The target is a putative chorismate mutase: MDLADIRREIDQVDDELVNLLEKRMELVSQVVAYKQSSGRAILDRAREQAILDKVAAHVENKQYVETIVDSFADLMRHSREYQNKNLS

The starting antibody Fv, with each chain numbered sequentially: VH: EVQLVESGAEVKKPGSSVKVSCKASGDKFRYALISWVRQAPGQGLEWMGGIIPLLGLINYAQKFQGRVTITADESTSTAYMELSSLRSEDTAVYYCARQLYAFVKALNPNLERFVWGQGTTVTVSS VL: QSALTQPASVSGSLGQSVTISCTGSSSDMGDDNIVSWYQQHPGKAPNLMIYDGKRQSGVSNRFSGSKSGNTASLTISGLQAEDEADYYCSSETGNSWYVFGGGTKLTVL

Co-folded model of the target and the binder:
């Protein structure tokens, strides 16, 4: 498999990632509505820590654990930023 | 081996500020909760606040809200705590403490998951 | 005032057992709150002994932690002279991330 073939496969994976990220943001929007009605803070430290430990446990190829955890942490930071903008 | 090293003792006047540093060894700094805990002479332990660099999360105990600022520099593996508007009752030993994520300990069994710094004595006197 | 209540002091004779209690509200000491126990000798930083009921590496099996309702307990069996120290509990909470008890001075007679 040459570089062009590998890049095509990555592009296909990226298309699936975009769809999942959009679905995730739809769920985040439901969290925003819940927090607005309940007055609950955007930050839930215990839940965010638990999510990252679960992500790490789910990764089968452990050489990827830190990279995948870092990526999820960025998703969670951006999600928090979105929630902050939409609660004000 | 010592894994957290705090900056040296400080003598301050009332109304000034102090900034204490906490340098961690190794490259796992971002996967930690770094807490700041103080202890006045003859008194108990008091949590002041903490930071989780990986998540960009910072929290302060209500008592210190508005006077304390906690930051981290991942490039130097160093956390900072700055306390402003110092009073004599702020005289204390200031500790940093590090708690690694469970997965980090699992992947790095030789790391200590929970470590305290040696403490920084801050004296506030006129 | 500490969010977690500990006795100010406890004492016991060499070879005996003592228990140190740590009590808080349901929001600070409920089922989801992780409780830790620290030992502190004079002039030293605190040393984590028990995390979530589990002894840390290098901690003698004479130390055990338990939690029932809103009360956590540290039990030290077979008391030795070096056990004379201050002992603190802490709880991981959602609001402040951590709260500490007021501390207990253990005297070994």
């Amino acid at each position: 498999m040459d570089l062009a073939d590998i890049r095509r496969e990555i592009d296909q994976v990226d298309d699936e990632l975009v769809n999942l990220l959009e679905k995730r943001m739809e769920l985040v929007s439901q969290v925003v509505a819940y927090k607005q009605s309940s007055g609950r803070a955007i930050l839930d430290r215990a839940r965010e820590q638990a999510i990252l430990d679960k992500v790490a446990a789910h990764v089968e190829n452990k050489q990827y654990v830190e990279t995948i955890v870092d990526s999820f942490a960025d998703l969670m930071r951006h999600s928090r930023e979105y929630q902050n903008k939409n609660l004000s | 081996e010592v894994q957290l090293v705090e900056s040296g003792a400080e003598v301050k006047k009332p109304g000034s500020s102090v900034k204490v540093s906490c340098k961690a060894s190794g490259d796992k700094f971002r996967y930690a909760l770094i807490s700041w805990v103080r202890q006045a002479p003859g008194q108990g332990l008091e949590w002041m606040g903490g930071i989780i660099p990986l998540l960009g999360l910072i929290n302060y105990a209500q008592k210190f809200q508005g006077r304390v600022t906690i930051t981290a520099d991942e490039s130097t593996s160093t956390a900072y705590m700055e306390l402003s508007s110092l009073r004599s009752e702020d005289t204390a030993v200031y500790y940093c403490a590090r708690q690694l994520y469970a997965f980090v300990k699992a992947l790095n069994p030789n790391l200590e998951r929970f470590v305290w710094g040696q403490g920084t004595t801050v004296t506030v006197s006129s | 005032q500490s969010a977690l209540t500990q006795p100010a002091s406890v004492s016991g004779s060499l070879g005996q057992s003592v228990t140190i209690s740590c009590t808080g509200s349901s929001s600070d000491m409920g089922d989801d709150n992780i409780v830790s126990w620290y030992q502190q000798h004079p002039g030293k930083a605190p040393n984590l002994m028990i995390y979530d009921g589990k002894r840390q590496s290098g901690v003698s099996n004479r130390f055990s932690g338990s939690k029932s309702g809103n009360t956590a307990s540290l039990t030290i069996s077979g008391l030795q002279a070096e056990d004379e120290a201050d002992y603190y509990c802490s709880s991981e909470t959602g609001n402040s991330w951590y709260v500490f008890g007021g501390g207990t001075k253990l005297t070994v007679l």

All structures and outcomes here are computed predictions, and no affinity has been measured.

## Design 1: Leu33 and Ala106

Heavy-chain Leu33 changes to Trp, and heavy-chain Ala106 to Ile. Leu33, in CDR-H1, only grazes target Arg45, while Ala106, in CDR-H3, has no stable contact. The modeled complex suggests that the pair tightens binding relative to the start, making this the running best.

Trp33 now rests against target Arg45, and Ile106 against target Lys62. Both larger side chains plausibly bury more surface, though this design cannot separate their contributions.

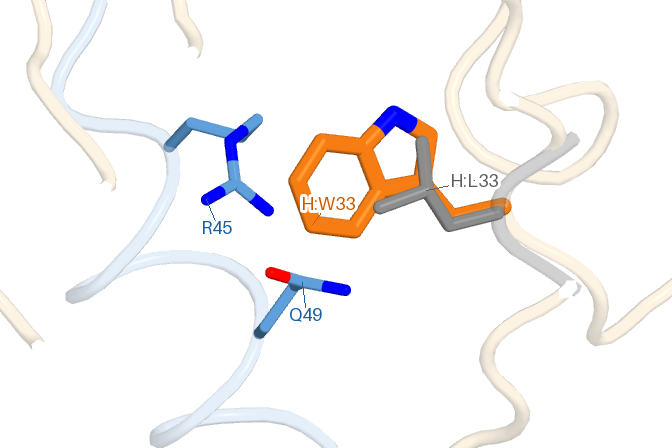
Heavy-chain Leu33 (gray) to Trp (orange), with target Arg45 and Gln49 (blue). Dashes in these pictures mark polar contacts in a single prediction; a bond that most other predictions lack is treated as absent in the text.

## Design 2: Leu57

Heavy-chain Leu57 to Asp replaces a CDR-H2 residue that lies against target Leu43 and Arg80. The model suggests that affinity stays about where it was, so Leu57 remains.

Asp57 forms salt bridges with target Arg45 and Arg80 but sits near target Glu48. That repulsion, along with lost hydrophobic packing, may cancel the attraction.

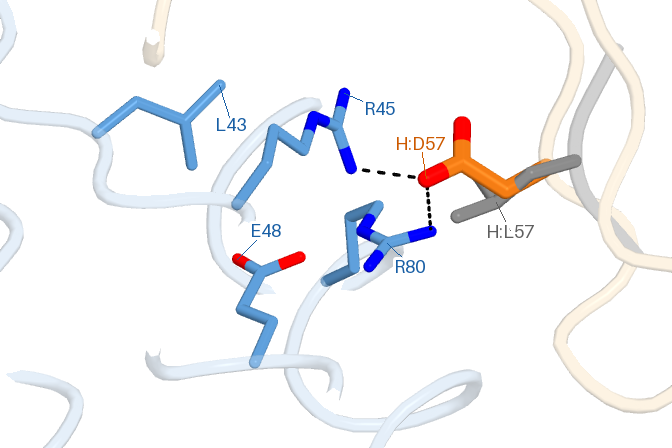
Heavy-chain Leu57 to Asp, with target Leu43, Arg45, Glu48 and Arg80.

## Design 3: Trp33

Heavy-chain Trp33 to Ile removes the ring resting on target Arg45. The predicted grip neither tightens nor loosens appreciably, and Trp33 stays.

Ile33 only brushes target Arg45 and Gln49. However, light-chain Tyr98 now packs against that arginine and light-chain Tyr51 hydrogen-bonds to the glutamine, which may compensate.

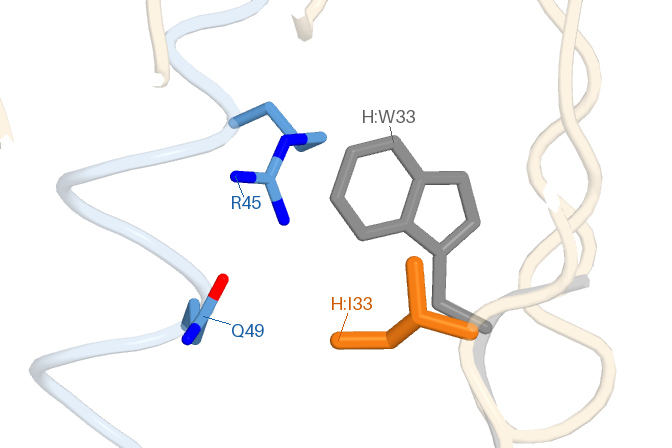
Heavy-chain Trp33 to Ile, with target Arg45 and Gln49.

## Design 4: Ile34

Light-chain Ile34 to Phe enlarges a CDR-L1 residue with no lasting target contact. The modeled complex suggests essentially unchanged binding, so the change is not kept.

Phe34 reaches target Ala46, but touching such a small side chain probably buries too little surface to matter.

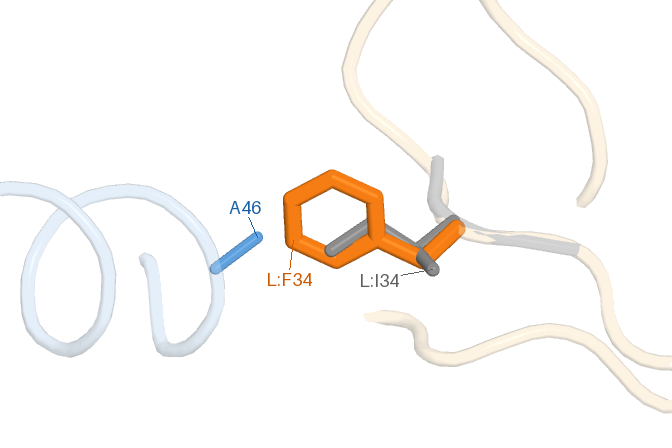
Light-chain Ile34 to Phe, with target Ala46.

## Design 5: Tyr101

Heavy-chain Tyr101 to Leu replaces a CDR-H3 ring packed against target Gln49, Leu52 and Asp53. The model puts affinity higher than before, and this becomes the running best.

Of those partners, Leu101 keeps only Gln49. Heavy-chain Ile106 gains contact with target Ala56, while heavy-chain Ala102 and Phe103 let go of target Asp53. The contacts do not readily explain the gain, although a bulky ring may be a poor neighbor for that aspartate.

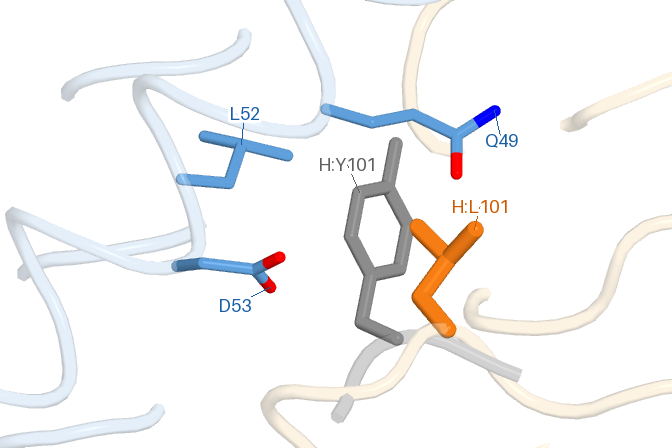
Heavy-chain Tyr101 to Leu, with target Gln49, Leu52 and Asp53.

## Design 6: Leu57

Heavy-chain Leu57 to Val shortens a side chain that now touches target Leu43, Arg45 and Arg80. The variant's predicted grip loosens, so Leu57 stays.

Val57 reaches only target Leu43. The position seems to need some hold on the two arginines, whether through leucine's packing or aspartate's charge, and valine offers neither.

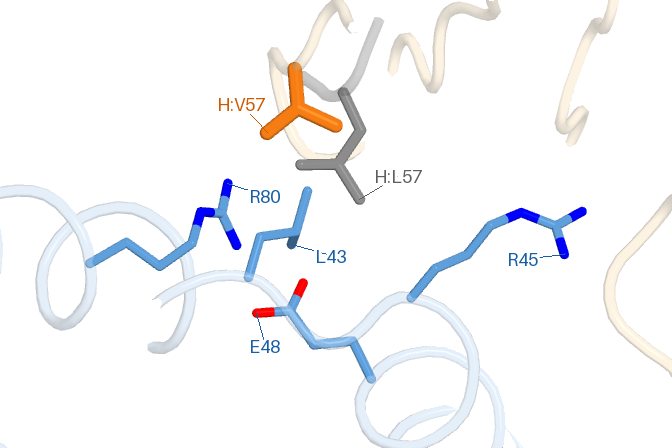
Heavy-chain Leu57 to Val, with target Leu43, Arg45, Glu48 and Arg80.

## Design 7: Thr93

Light-chain Thr93 to Asp alters a CDR-L3 residue that makes a backbone hydrogen bond with target Arg45. The modeled complex suggests looser binding than the running best, and Thr93 is retained.

Asp93 keeps the same bond, so the contacts leave the loss unexplained. Despite being near the arginine, the new acid gains no salt bridge.

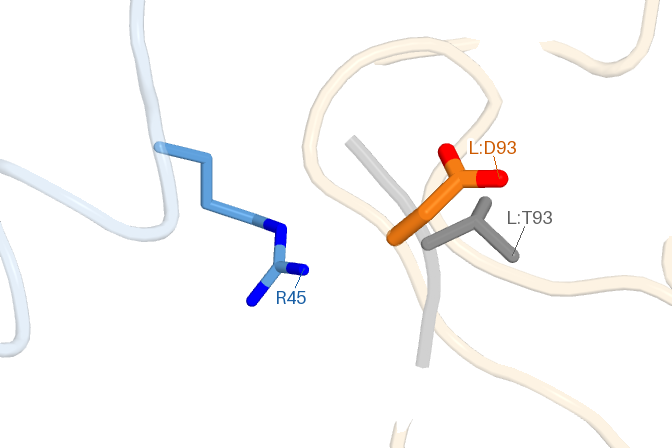
Light-chain Thr93 to Asp, with target Arg45.

## Design 8: Trp97

Light-chain Trp97 to Gln removes a CDR-L3 ring lying against target Arg45. The model suggests that this leaves affinity lower than before, so Trp97 stays.

Gln97 finds no stable partner, and light-chain Thr93 loses its hydrogen bond to target Arg45. A broad aromatic face suits arginine's flat, charged end, and a flexible amide is probably a poor substitute.

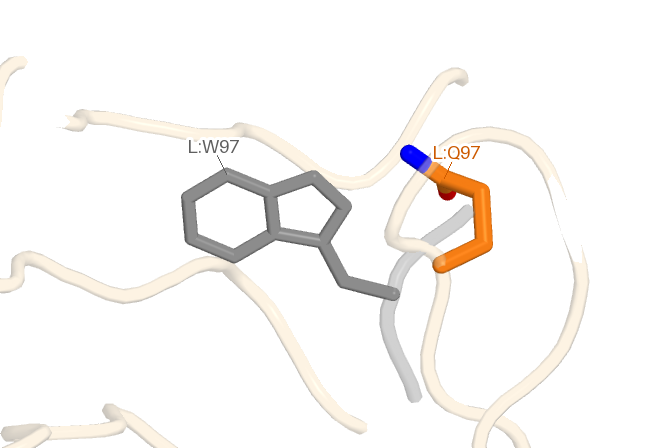
Light-chain Trp97 to Gln, with the old binder laid onto the new pose and no target residue close enough to draw.

## Design 9: Trp33

Heavy-chain Trp33 to Phe shrinks the other tryptophan packed against target Arg45. The computed grip loosens, and the change is dropped.

Phe33 still meets the arginine, but light-chain Thr93 again loses its hydrogen bond there. Size alone cannot explain this, since the smaller isoleucine is tolerated in design 3. How neighboring residues settle may also count.

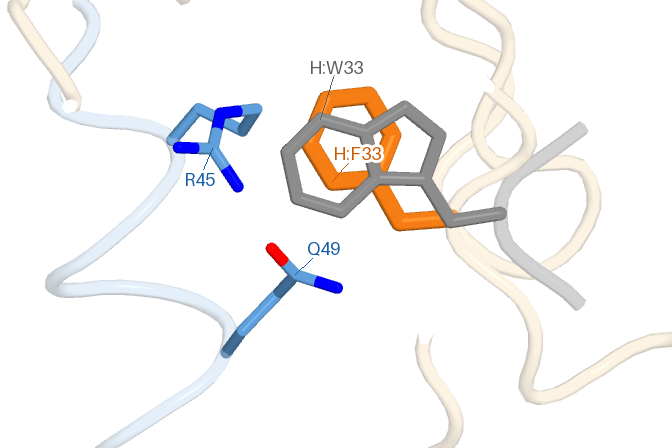
Heavy-chain Trp33 to Phe, with target Arg45 and Gln49.

## Design 10: Leu101

Heavy-chain Leu101 to Arg puts a positive charge where leucine touches only target Gln49. The modeled complex suggests tighter binding, and this design becomes the running best.

Arg101 preserves that packing and adds a salt bridge to target Asp53. Its long stem can serve as leucine does while its tip pairs with the acid, which likely explains the gain. This comes even though heavy-chain Tyr31 loses contact with target Glu66 and its packing against target Asp70.

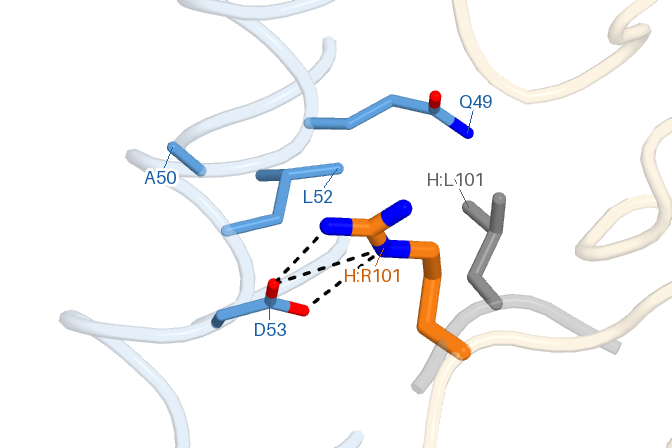
Heavy-chain Leu101 to Arg, with target Gln49, Ala50, Leu52 and Asp53.

## Design 11: Arg101

Heavy-chain Arg101 to Glu reverses the charge of the residue touching target Gln49 and paired with target Asp53. Modeled affinity ends up lower than before, so Arg101 stays.

Glu101 packs against and hydrogen-bonds to the glutamine, but places a negative charge beside the aspartate. Trading attraction for repulsion is the likely cost.

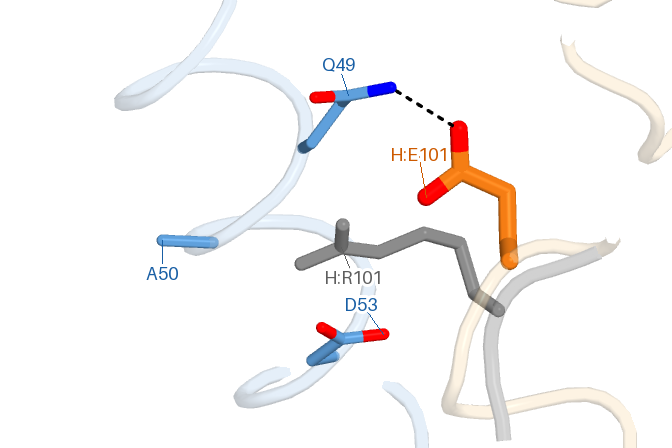
Heavy-chain Arg101 to Glu, with target Gln49, Ala50 and Asp53.

## Design 12: Tyr31

Heavy-chain Tyr31 to Gly removes a CDR-H1 side chain that hydrogen-bonds to target Asp70. The predicted grip loosens sharply, and Tyr31 is kept.

Gly31 makes no stable contact. New interactions elsewhere, including a salt bridge from heavy-chain Arg30 to target Glu66, do not make up for it. Besides losing the hydrogen bond, glycine may leave the loop too flexible.

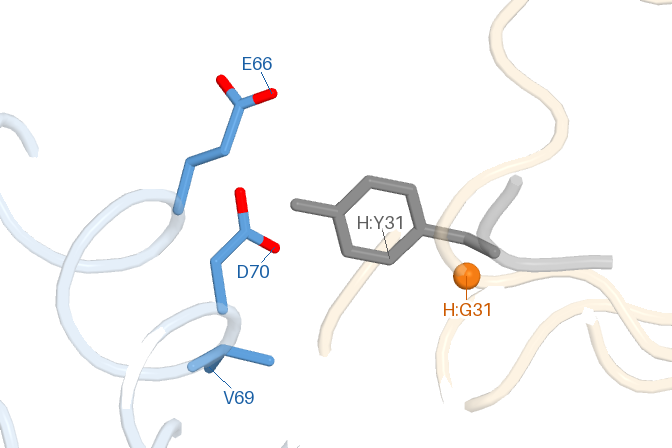
Heavy-chain Tyr31 to Gly, with target Glu66, Val69 and Asp70.

## Design 13: Trp33

Heavy-chain Trp33 to Leu restores the starting residue in place of the ring against target Arg45. The modeled complex suggests that binding loosens, so Trp33 remains.

Leu33 again only skims the arginine. This isolates one change from design 1 and supports a contribution from tryptophan's packing, at least in the present background.

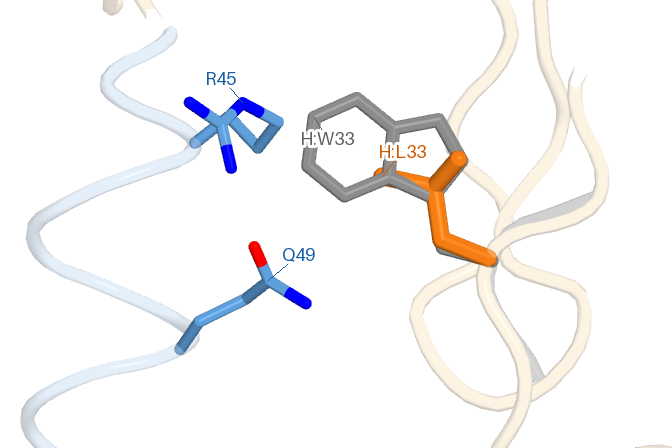
Heavy-chain Trp33 to Leu, with target Arg45 and Gln49.

## Design 14: Arg101 and Leu107

Heavy-chain Arg101 changes to Asn, and heavy-chain Leu107 to Arg. Arg101 engages target Gln49 and Asp53, while Leu107, also in CDR-H3, lies against target Val65 and Glu66. The model puts affinity far lower than before, and neither change is kept.

The antibody cannot be placed reliably, so its new contacts are unknown. Losing the salt bridge and putting a charge beside a valine could both hurt, but neither can be singled out.

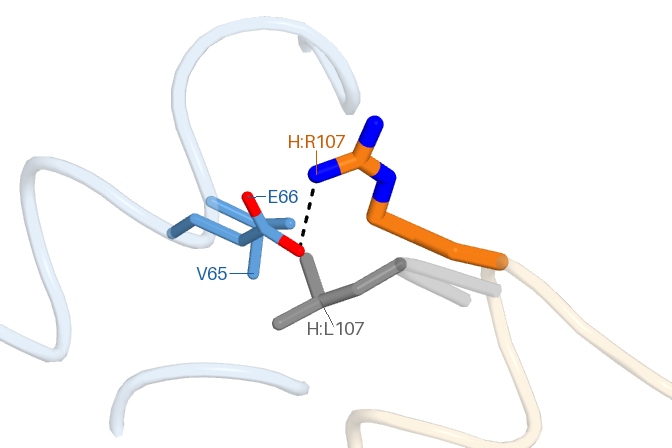
Heavy-chain Leu107 to Arg, with target Val65 and Glu66.

## Design 15: Leu57 and Leu107

Heavy-chain Leu57 changes to Gln, and heavy-chain Leu107 to His. The first touches target Leu43, Arg45 and Arg80, and the second target Val65 and Glu66. The predicted grip loosens greatly, so both leucines stay.

Again, no trustworthy arrangement of the complex emerges. More polar side chains may weaken both packing sites, though each change's share is unknown.

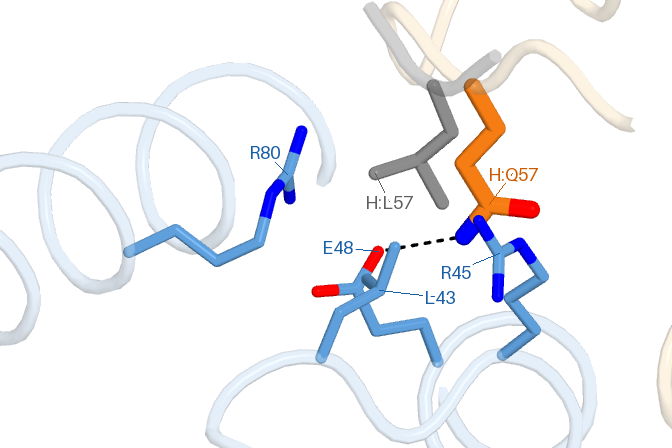
Heavy-chain Leu57 to Gln, with target Leu43, Arg45, Glu48 and Arg80.

## Design 16: Tyr31

Heavy-chain Tyr31 to Asn swaps the hydrogen-bond partner of target Asp70 for a shorter polar residue. The modeled complex suggests much looser binding, and Tyr31 stays.

The pose is too uncertain to read contacts from. Together with the glycine result, this suggests that tyrosine's reach or bulk matters, beyond its ability to hydrogen-bond.

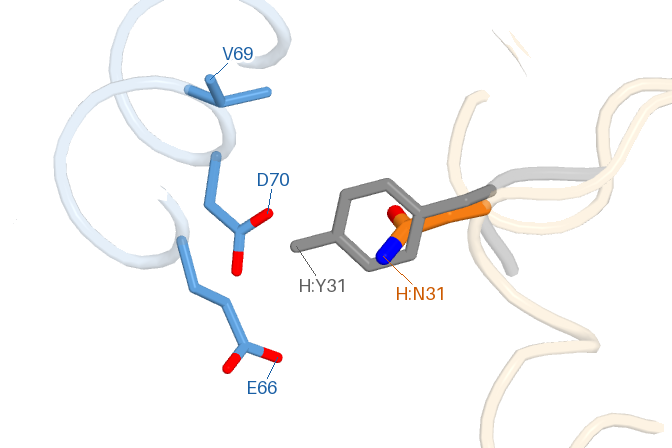
Heavy-chain Tyr31 to Asn, laid onto the earlier design's pose, with target Glu66, Val69 and Asp70.

## Design 17: Gly56

Heavy-chain Gly56 to Glu adds a side chain at a CDR-H2 position that scarcely reaches target Arg80. The model leaves affinity about where it was, so the running best stands.

Glu56 packs against target Arg77 and forms a salt bridge with it. The cost of shedding water and ordering long side chains may offset that pairing.

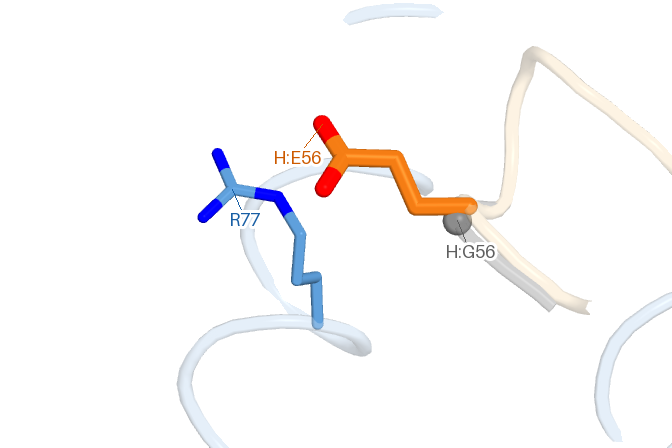
Heavy-chain Gly56 to Glu, with target Arg77.

## What this target wants

Design 10 is the overall best, carrying heavy-chain Leu33 to Trp, Tyr101 to Arg and Ala106 to Ile. It is predicted to bind far better than the start, with moderate confidence in the modeled interface.

Its sequence: VH: EVQLVESGAEVKKPGSSVKVSCKASGDKFRYAWISWVRQAPGQGLEWMGGIIPLLGLINYAQKFQGRVTITADESTSTAYMELSSLRSEDTAVYYCARQLRAFVKILNPNLERFVWGQGTTVTVSS VL: QSALTQPASVSGSLGQSVTISCTGSSSDMGDDNIVSWYQQHPGKAPNLMIYDGKRQSGVSNRFSGSKSGNTASLTISGLQAEDEADYYCSSETGNSWYVFGGGTKLTVL

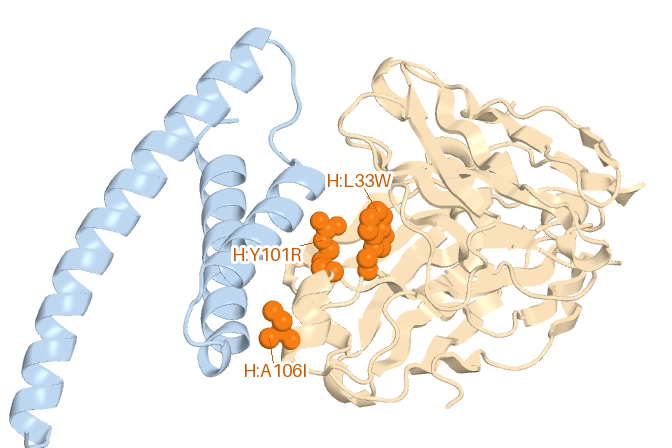
The final complex, with the target pale blue, the antibody pale orange and side chains that differ from the start as orange spheres.

On this mostly helical site, the predictions favor surrounding target Arg45 with heavy-chain Trp33, Ile52 and Leu57 and light-chain Trp97, alongside a backbone hydrogen bond from light-chain Thr93. Heavy-chain Ile33 and Asp57 are tolerated in an earlier background, but bring no gain.

The target's acids favor positive or hydrogen-bonding partners on the heavy chain: arginine at 101 for target Asp53, and the long aromatic side chain of Tyr31 for target Asp70. Heavy-chain Lys28 and Arg30 pair with target Glu66 and Asp70, though neither is varied here.

Heavy-chain Leu54, Leu55, Phe103 and Leu107 cover the target's nonpolar Leu52, Ala56, Val65, Val69 and Ala73, so hydrophobic side chains look appropriate there. None is tested alone, and neither is heavy-chain Ile106.

The predictions argue most strongly against shrinking heavy-chain Tyr31 and against the paired polar changes involving heavy-chain Leu107. They also disfavor heavy-chain Glu101, Val57, Phe33 and Leu33, and light-chain Asp93 and Gln97. An extra contact, even a salt bridge, does not by itself raise predicted affinity.